# Minibinder variants against a peptidase S24/S26 domain from Ancylobacter

The target is a peptidase S24/S26A/S26B/S26C domain-containing protein from Ancylobacter.

Target sequence: MSGDLFGQAVPATALLSPQLRLEMVPSDTMEPTLRSRWDHVLVRPCTSYEGEGIYLMSDPFGGVKLTRASSTLGGRKGHLLLYSDNKHYGEHVVERDWFDESVLAIVVADVKVRDARLLMPAPASREVRP

Starting binder, a minibinder of 89 residues: NDDDDKELIRRVRLAILNKLYERRDELKEIFGFDSDEDFLYIVMKSANAYLKGEYDKVKEVVKKYDDDDKLLENILKFLKEVKNEVLNQ

Structure prediction before any mutation:
Amino acid sequence: MSGDLFGQAVPATALLSPQLRLEMVPSDTMEPTLRSRWDHVLVRPCTSYEGEGIYLMSDPFGGVKLTRASSTLGGRKGHLLLYSDNKHYGEHVVERDWFDESVLAIVVADVKVRDARLLMPAPASREVRP
Amino acid sequence: NDDDDKELIRRVRLAILNKLYERRDELKEIFGFDSDEDFLYIVMKSANAYLKGEYDKVKEVVKKYDDDDKLLENILKFLKEVKNEVLNQ
Repeated sequence: MSGDLFGQAVPATALLSPQLRLEMVPSDTMEPTLRSRWDHVLVRPCTSYEGEGIYLMSDPFGGVKLTRASSTLGGRKGHLLLYSDNKHYGEHVVERDWFDESVLAIVVADVKVRDARLLMPAPASREVRP
Repeated sequence: NDDDDKELIRRVRLAILNKLYERRDELKEIFGFDSDEDFLYIVMKSANAYLKGEYDKVKEVVKKYDDDDKLLENILKFLKEVKNEVLNQ
């Protein structure tokens, strides 16, 4: 109940909610912020726009990608701007309905693994790098 | 009405998606997907077409990835089962 005036730190147990999924970053669209196939994100599955954020979504050319979406930057009611931190990718204004059919999850947290070997107690013959 | 229909489709899509996340390893093996990206992409694109009644598009999406009738049959069976689960709730 406290925190209405000043905000509260996120309790660790909230990050373990069974509604959340830990996913390896599947695309280079958010580089250098999130490195493809090295960094991870904690996501919550969703099938509609839930506000400005980073989303996991189907890529029109196949596979999945991370992208930022914003209704305020979309310029028109019922539209969203999709954009990437990797500037080799362009920006796109899309209809809300199209976005809602493509979205798979919203990113709730970035996860930066320092040493993946510390997460895998199985045989140490393999080296995993962040 | 159209809003009720859109909301039902959204609920079924979310149920499908949650099943893909919850049963990822099992379903990838059953369907024969090598990667999570193809698994999510193909099944969810199929689900979108299936829920719109665009069955030729479901076949097109699946066959473009793997021209094997077994994959198409398994995906259609899965989508129908999840849709029926939601409709029976």

The structures described here are models, and every effect on binding is a computed estimate of the interface, not a laboratory measurement.

## 1. Lys45 to Gln

The mutation Lys45 to Gln, in helix 2 of the binder, was predicted to be tolerated, with binding about the same as that of the starting design. Lys45 had made no steady contact with the target, and Gln45 only grazed the target's Ser58 and Glu101. With so little contact to lose or gain, a neutral result is unsurprising. The starting design remained the incumbent, with Lys45 in place.

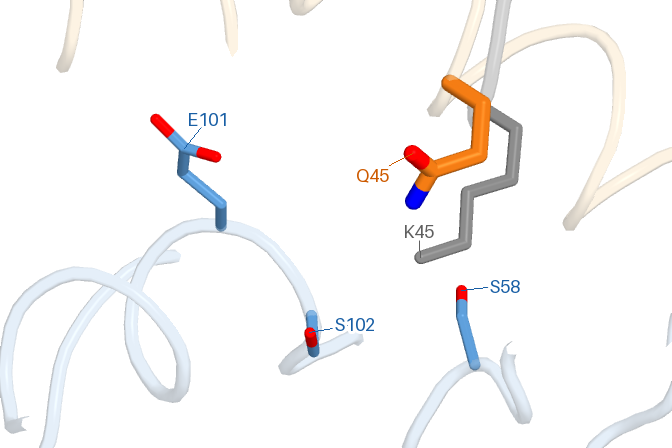
Lys45 to Gln near target residues Ser58, Glu101 and Ser102, with the old side chain in gray, the new one in orange and the target's residues in blue. In every panel, a dashed line is a polar contact in that particular model; the text follows the consensus of the predictions, so the two can differ.

## 2. Arg24 to Ala, Glu37 to Asp and Phe39 to Met

This variant combined Arg24 to Ala in helix 1 with Glu37 to Asp and Phe39 to Met in helix 2, and it was a better predicted binder than the incumbent. That is not obvious from the mutated residues. Arg24 gave up a salt bridge with the target's Glu23, and residue 37 lost its salt bridge with the target's Arg37 and its contact with Pro26. Asp37 kept touching Val64 but sat close to Glu23, a like charge. Residue 39 had no steady contact before or after.

The gains appeared elsewhere: the binder's Tyr21 now also lay against the target's Gln19, Val43 and Ala105. This wider aromatic contact may have helped, but the three mutations came together and none can be credited alone. All three were carried forward.

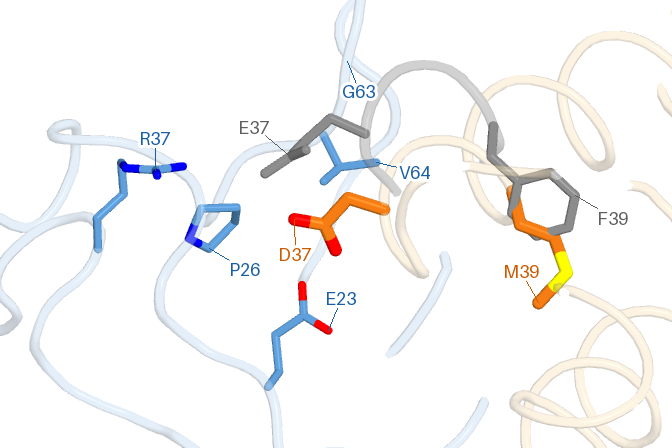
Glu37 to Asp and Phe39 to Met near target residues Glu23, Pro26, Arg37, Gly63 and Val64.

## 3. Tyr41 to Lys

Tyr41 to Lys, in helix 2, was predicted to be severely damaging. Tyr41 had rested against the target's Ser58, Gly62 and Gly63. Lys41 still touched both glycines, and its side chain hydrogen-bonded to the backbone of Gly62, but the contact with Ser58 was gone. Away from the mutation, the binder's Tyr21 also lost Gln19. The likely reason is that a flexible, charged chain is a poor substitute for a broad aromatic ring here, even with a new hydrogen bond. The incumbent kept Tyr41.

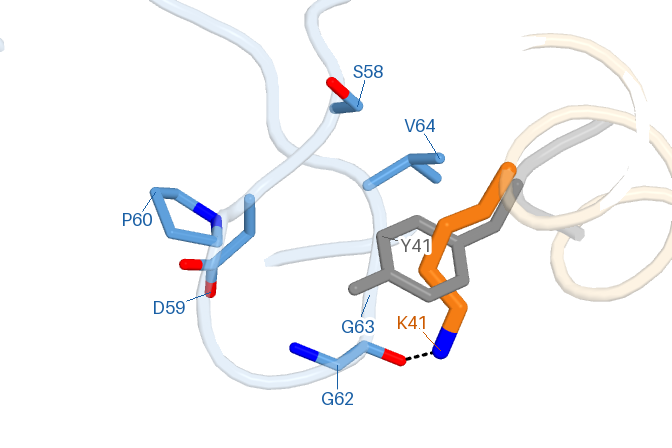
Tyr41 to Lys near target residues Ser58, Asp59, Pro60, Gly62, Gly63 and Val64.

## 4. Asn18 to Lys

With Asn18 to Lys, in helix 1, predicted binding was stronger than the incumbent's. Asn18 had contacted the target's Gln19; Lys18 kept that contact and added Pro45. In helix 2, the binder's Leu40 also gained contact with Leu104. The longer side chain probably helps by covering more of the target's surface. Lys18 became part of the incumbent.

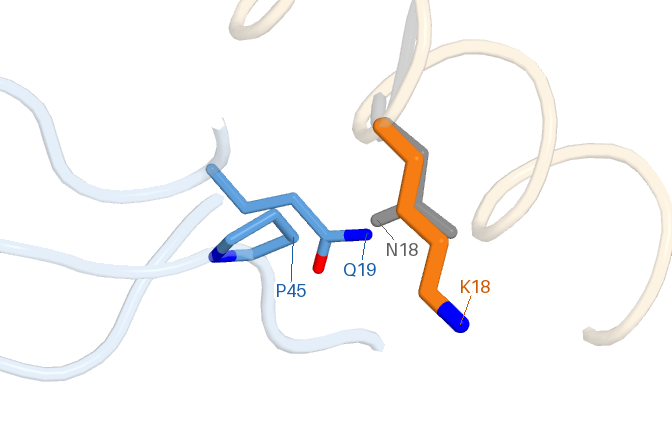
Asn18 to Lys near target residues Gln19 and Pro45.

## 5. Tyr21 to Phe

Tyr21 to Phe, in helix 1, removed a single hydroxyl group and was predicted to be advantageous. Tyr21 had lain across the target's Gln19, Arg21, Val43, Arg44, Pro45 and Ala105, and its side chain had hydrogen-bonded to the backbone of Leu104. Phe21 lost that bond but kept every one of the packing contacts. Nearby, the binder's Leu17 gained Pro45, while Tyr41 lost a hydrogen bond to the backbone of Asp59.

One inference is that the less polar ring suits this largely packed position better, although the contacts alone don't settle it. Phe21 was carried forward.

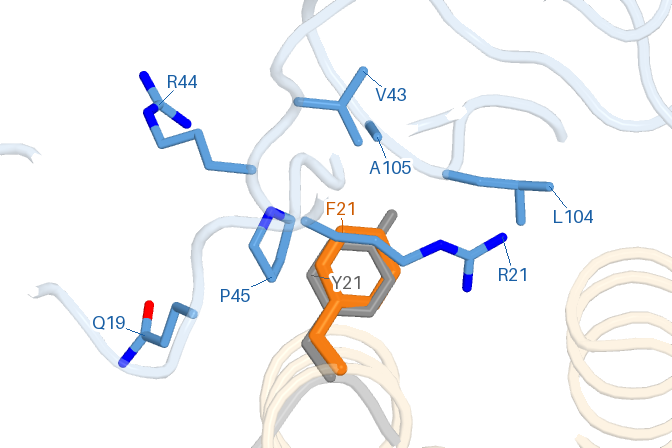
Tyr21 to Phe near target residues Gln19, Arg21, Val43, Arg44, Pro45, Leu104 and Ala105.

## 6. Tyr41 to Pro

Tyr41 to Pro, a second mutation at this helix 2 position, gave a poorer predicted binder. Pro41 still touched the target's Ser58 and Gly63 and picked up Val64, but it lost Gly62. Changes also reached helix 1, where the binder's Arg13 lost a hydrogen bond to the backbone of Val103 and Leu14 lost Pro45. As with Lys41, the loss of the aromatic ring is a plausible cause. Tyr41 stayed in the incumbent.

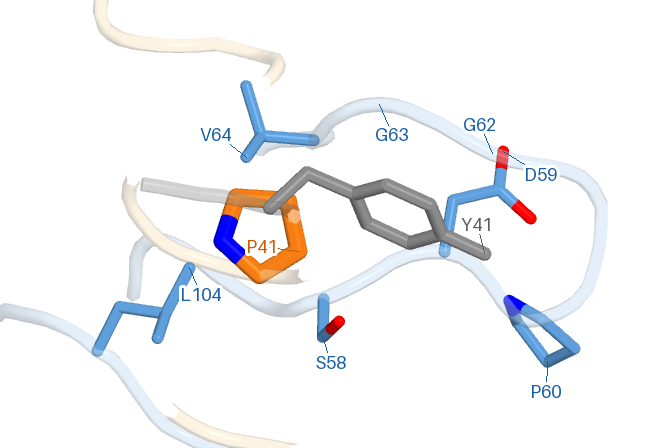
Tyr41 to Pro near target residues Ser58, Asp59, Pro60, Gly62, Gly63, Val64 and Leu104.

## 7. Arg13 to Tyr

Arg13 to Tyr, in helix 1, was predicted to be highly damaging. In the incumbent, the side chain of Arg13 hydrogen-bonded to the backbone of the target's Asp100, Glu101 and Val103, and it also lay against Glu101. For Tyr13 the modelling gave no reliable placement on the target, so no new contacts can be described. Tyrosine has no positive charge to offer this acidic stretch, which may be why it failed to replace arginine. The incumbent was unchanged.

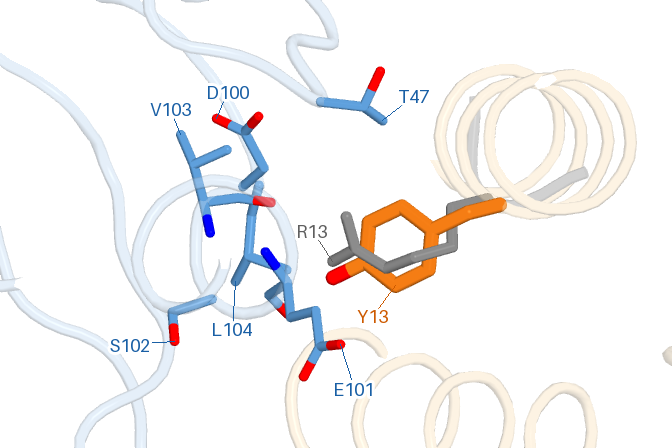
Arg13 to Tyr, with the variant laid onto the incumbent's pose, near target residues Thr47, Asp100, Glu101, Ser102, Val103 and Leu104.

## 8. Asp36 to Pro

Asp36 to Pro, near the start of helix 2, left predicted binding about the same. Asp36 had lain against the target's Arg21, and Pro36 made only a marginal contact there. The small change suggests that this contact contributed little, even though the two residues carry opposite charges. The mutation was not carried forward, and Asp36 remained.

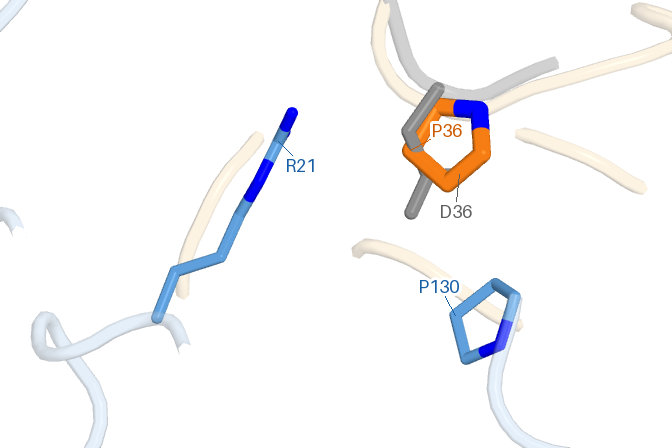
Asp36 to Pro near target residues Arg21 and Pro130.

## 9. Arg13 to Glu

Arg13 to Glu, a charge reversal in helix 1, made predicted binding far weaker. The arginine's hydrogen bonds to the backbone of Asp100, Glu101 and Val103 had no dependable replacement, because the variant's position on the target could not be modelled with confidence. A negative side chain would be expected to be repelled by the target's Asp100 and Glu101. Arg13 was retained.

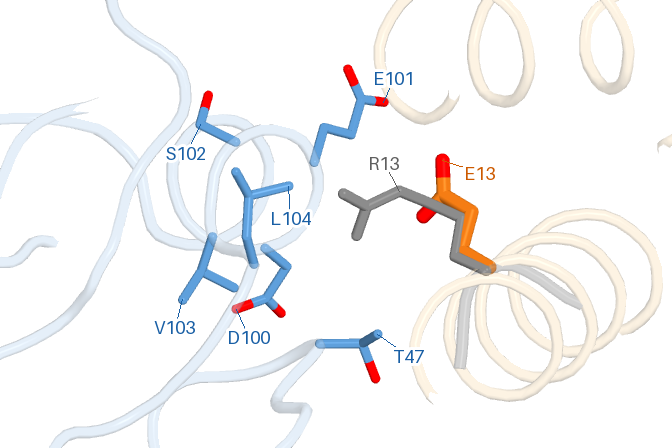
Arg13 to Glu, with the variant laid onto the incumbent's pose, near target residues Thr47, Asp100, Glu101, Ser102, Val103 and Leu104.

## 10. Leu40 to Pro

Leu40 to Pro, within helix 2, was predicted to be strongly damaging, although the new residue touched more of the target than the old one. Leu40 had made only slight contact with Leu56, whereas Pro40 reached Val64 and Leu104. The whole binder shifted, however. Lys6 lost its salt bridge with the target's Asp97, and Arg13 lost both its packing against Glu101 and its hydrogen bond to that residue's backbone. New contacts from Arg13 to Thr47 and from Phe21 to Glu23 and Leu56 did not make up for this.

Proline tends to disturb a helix, which may explain the shift. The incumbent kept Leu40.

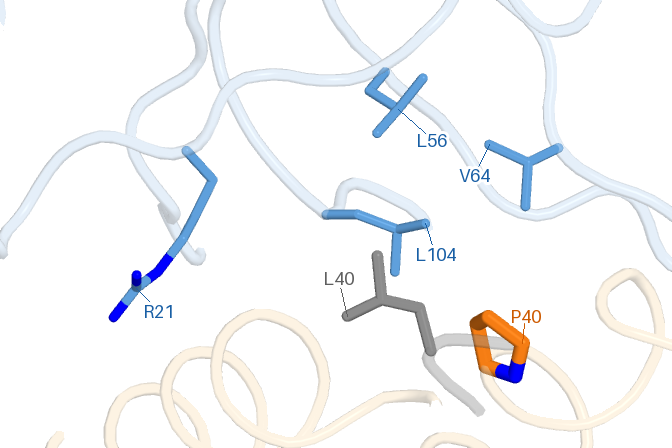
Leu40 to Pro near target residues Arg21, Leu56, Val64 and Leu104.

## 11. Arg13 to His

Arg13 to His was another much poorer predicted binder. Histidine can hydrogen-bond, but it is shorter than arginine and usually only partly charged at neutral pH. Either difference could weaken its hold on the target's Asp100, Glu101 and Val103, where Arg13 had bonded to the backbone. The model of the variant was too uncertain to show what His13 did instead. Arg13 stayed.

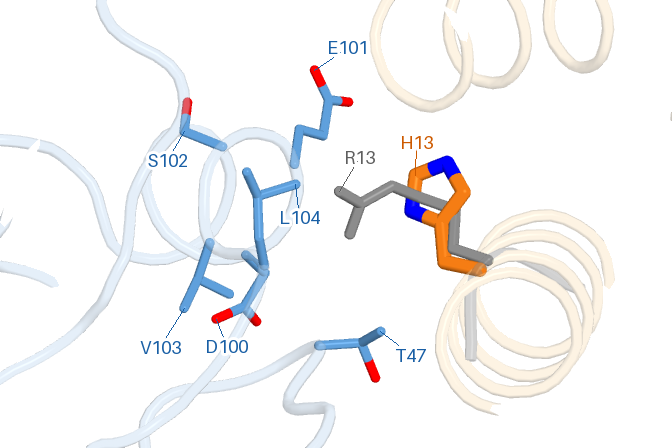
Arg13 to His, with the variant laid onto the incumbent's pose, near target residues Thr47, Asp100, Glu101, Ser102, Val103 and Leu104.

## 12. Arg13 to Phe

Arg13 to Phe, which put a purely hydrophobic ring at the same helix 1 position, was predicted to be severely damaging. Phenylalanine's side chain can neither form the arginine's hydrogen bonds to the backbone of Asp100, Glu101 and Val103 nor offer a positive charge to the acidic residues. That loss is the likely problem, though once more the variant had no trustworthy placement. The incumbent carried on with Arg13.

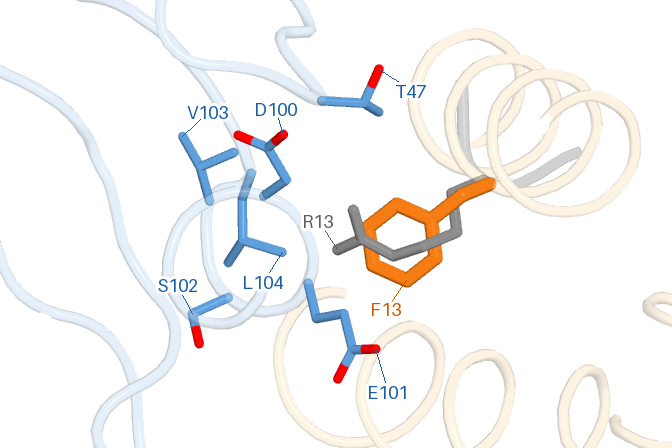
Arg13 to Phe, with the variant laid onto the incumbent's pose, near target residues Thr47, Asp100, Glu101, Ser102, Val103 and Leu104.

## 13. Phe21 to Asn

Phe21 to Asn, in helix 1, was predicted to be tolerated, with no clear change in binding. Phe21 had covered six target residues, and Asn21 kept only Arg21 and Pro45 among them as packing partners. In exchange, its side chain hydrogen-bonded to Arg21 and to the backbone of Gln19. Two neighboring contacts also went, from the binder's Glu22 to Gln19 and from Asp36 to Arg21. The new polar contacts may have offset the lost packing. Phe21 was kept.

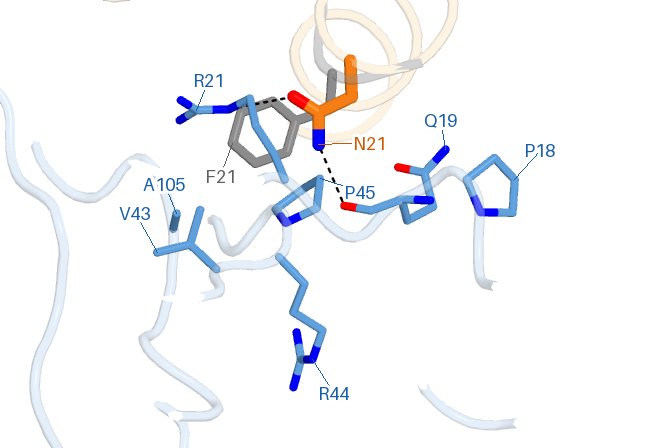
Phe21 to Asn near target residues Pro18, Gln19, Arg21, Val43, Arg44, Pro45 and Ala105.

## 14. Arg13 to Ala, Lys18 to His and Tyr41 to Glu

This variant joined Arg13 to Ala and Lys18 to His, both in helix 1, with Tyr41 to Glu in helix 2, and its predicted binding was far weaker. The binder settled in a different pose. Ala13 made only a faint contact with the target's Leu104, and Glu41 had no steady partner. His18 exchanged Gln19 and Pro45 for contact and a hydrogen bond with Glu23.

Losing both the arginine and the tyrosine probably removed important anchors, but the combination cannot show how much each mutation cost. None was carried forward.

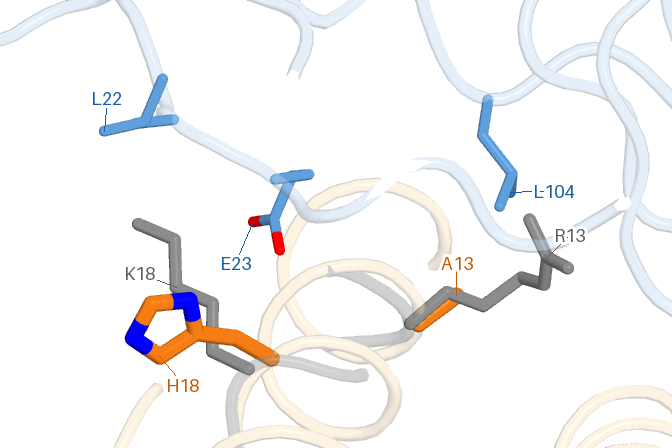
Arg13 to Ala and Lys18 to His, with the old binder laid onto the new pose, near target residues Leu22, Glu23 and Leu104.

## 15. Tyr41 to Ser

Tyr41 to Ser, in helix 2, was predicted to be highly damaging despite its new hydrogen bonds. The side chain of Ser41 bonded to Ser58 and to the backbone of Gly63, and the binder's Lys45 gained a bond to the backbone of Asp59. Against that, the packing of the tyrosine ring on Ser58, Gly62 and Gly63 disappeared. Lys6 also lost its salt bridge with Asp97, and Arg13 its hydrogen bond to the backbone of Val103. Serine is probably too small to fill the tyrosine's place. Tyr41 remained.

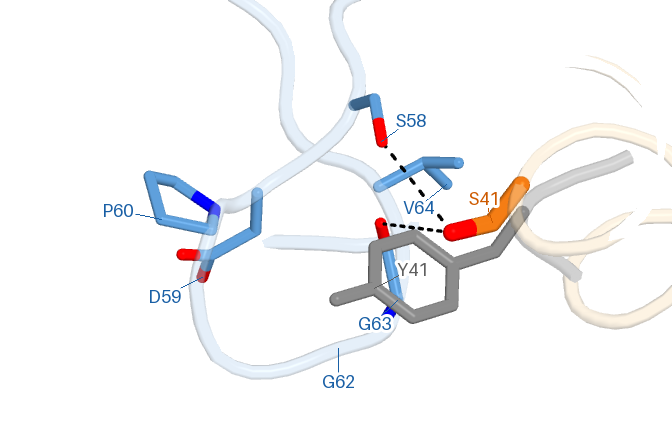
Tyr41 to Ser near target residues Ser58, Asp59, Pro60, Gly62, Gly63 and Val64.

## 16. Arg13 to Leu, Phe21 to Gln and Glu22 to Asp

The three helix 1 mutations Arg13 to Leu, Phe21 to Gln and Glu22 to Asp together produced a much poorer predicted binder. Before the change, Glu22 had touched the target's Pro18 and Gln19 and hydrogen-bonded to Gln19, alongside the broad packing of Phe21 and the backbone bonds of Arg13. No reliable pose emerged for the variant. Loss of the arginine's charge is a likely contributor, but the separate effects remain unknown. The incumbent was unchanged.

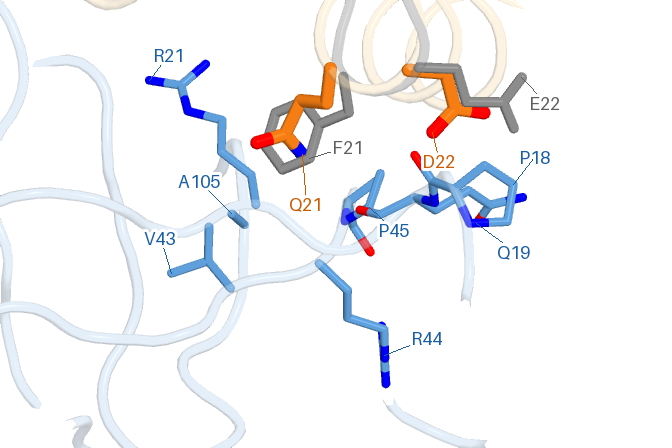
Phe21 to Gln and Glu22 to Asp, with the variant laid onto the incumbent's pose, near target residues Pro18, Gln19, Arg21, Val43, Arg44, Pro45 and Ala105.

## 17. Arg13 to Gln, Leu17 to Arg and Tyr41 to Met

Arg13 to Gln and Leu17 to Arg in helix 1, combined with Tyr41 to Met in helix 2, were predicted to be severely damaging as a set. Leu17 had rested on the target's Pro45 and Leu104, a hydrophobic patch that offers little to a charged arginine. Gln13 is polar but uncharged, and Met41 is not aromatic. Any of these differences could matter, and the modelled position was too uncertain to separate them. All three original residues were retained.

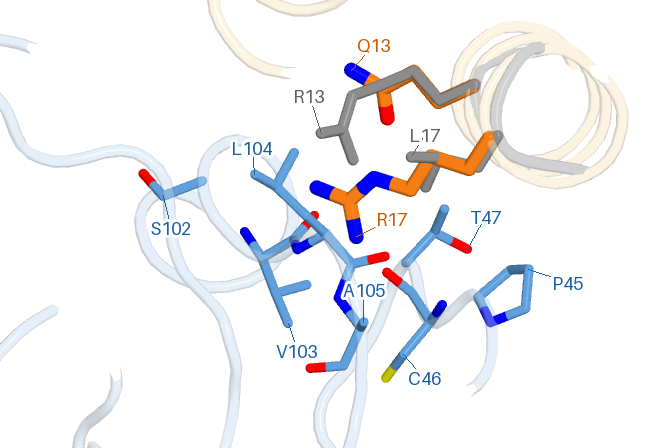
Arg13 to Gln and Leu17 to Arg, with the variant laid onto the incumbent's pose, near target residues Pro45, Cys46, Thr47, Ser102, Val103, Leu104 and Ala105.

## 18. Leu14 to Ile, Phe21 to Arg and Asp37 to Val

With Leu14 to Ile and Phe21 to Arg in helix 1 and Asp37 to Val in helix 2, predicted binding was far weaker, and the binder took up a different pose. Ile14 lost the contacts of Leu14 with the target's Pro45 and Thr47. The binder's new Arg21 hydrogen-bonded to the backbone of Asp100 instead of covering the surface around Pro45. Val37 touched Pro45 but could not keep the salt bridge that Asp37 had made with the target's Arg21. That lost charge pair may have contributed, though the mutations cannot be judged singly. None was adopted.

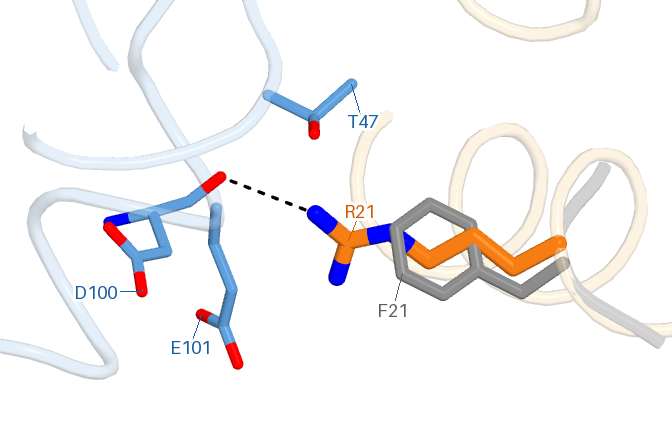
Phe21 to Arg, with the old binder laid onto the new pose, near target residues Thr47, Asp100 and Glu101.

## 19. Lys6 to Arg

Lys6 to Arg, near the start of helix 1, was predicted to be tolerated, with binding about equal to the incumbent's. Both side chains formed a salt bridge with the target's Asp97, so the preserved positive charge probably accounts for the result. A contact between the binder's Asp36 and the target's Arg21 was lost without visible cost. Lys6 stayed in the incumbent.

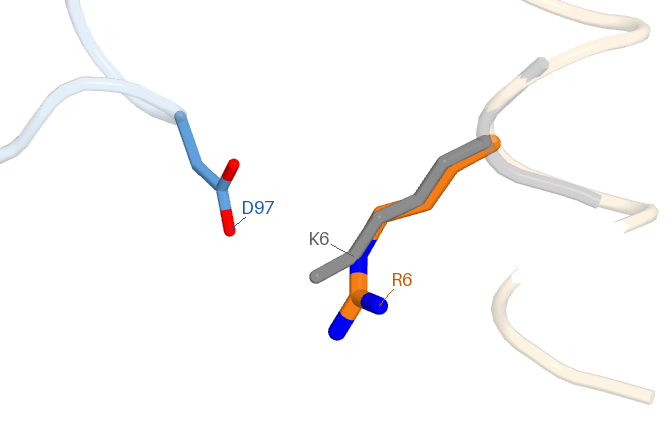
Lys6 to Arg near target residue Asp97.

## The final design

The best design was the incumbent reached with Tyr21 to Phe. It carries Asn18 to Lys, Tyr21 to Phe, Arg24 to Ala, Glu37 to Asp and Phe39 to Met, and it is a far better predicted binder than the starting design.

Final binder: NDDDDKELIRRVRLAILKKLFERADELKEIFGFDSDDDMLYIVMKSANAYLKGEYDKVKEVVKKYDDDDKLLENILKFLKEVKNEVLNQ

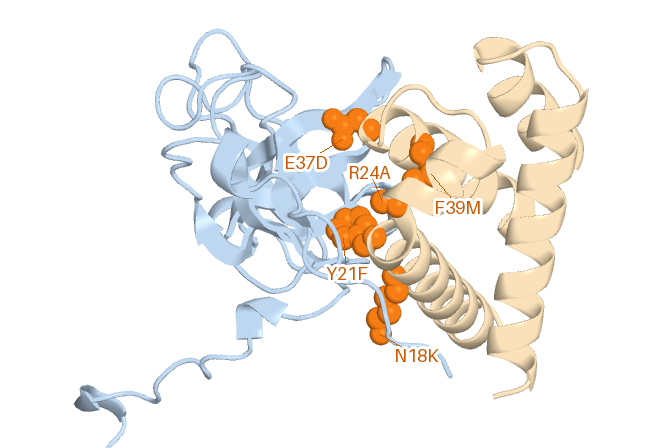
The whole final complex, with the target in pale blue, the binder in pale orange and the side chains that differ from the start shown as orange spheres.

## What this target wants from a binder

The predictions favor arginine at binder position 13 above all. Its side chain bonds to the backbone of the target's Asp100, Glu101 and Val103, and Tyr, Glu, His and Phe were each far worse there. Ala, Leu and Gln also appeared only in much poorer variants, though always alongside other mutations. Nearby, a positive charge at position 6 suits Asp97, and Lys or Arg serves about equally well.

At position 41, the predictions favor tyrosine against Ser58, Gly62 and Gly63. Lys, Pro and Ser were all worse, and the new hydrogen bonds of Lys and Ser did not rescue them. Glu and Met fared badly only in combinations.

Position 21 is more forgiving. Phe was predicted to be better than Tyr across the surface from Gln19 to Ala105, yet Asn was about as good as Phe. Gln and Arg were tried there only within damaging sets. At position 18, Lys was favored over Asn, probably for its reach to Pro45.

Leu14 and Leu17 give hydrophobic contact around Pro45 and Leu104. Keeping them seems prudent, but neither was tested alone. The same doubt covers Asp37, which pairs with the target's Arg21 in the final model. Positions 36 and 45 tolerated the single changes tried and look like poor places to seek large gains.

The predictions advise against removing the arginine at 13, replacing the aromatic ring at 41, or placing proline at 40, where the whole binder shifted. They also suggest that a new contact or hydrogen bond is worth little if it costs the binder its established anchors.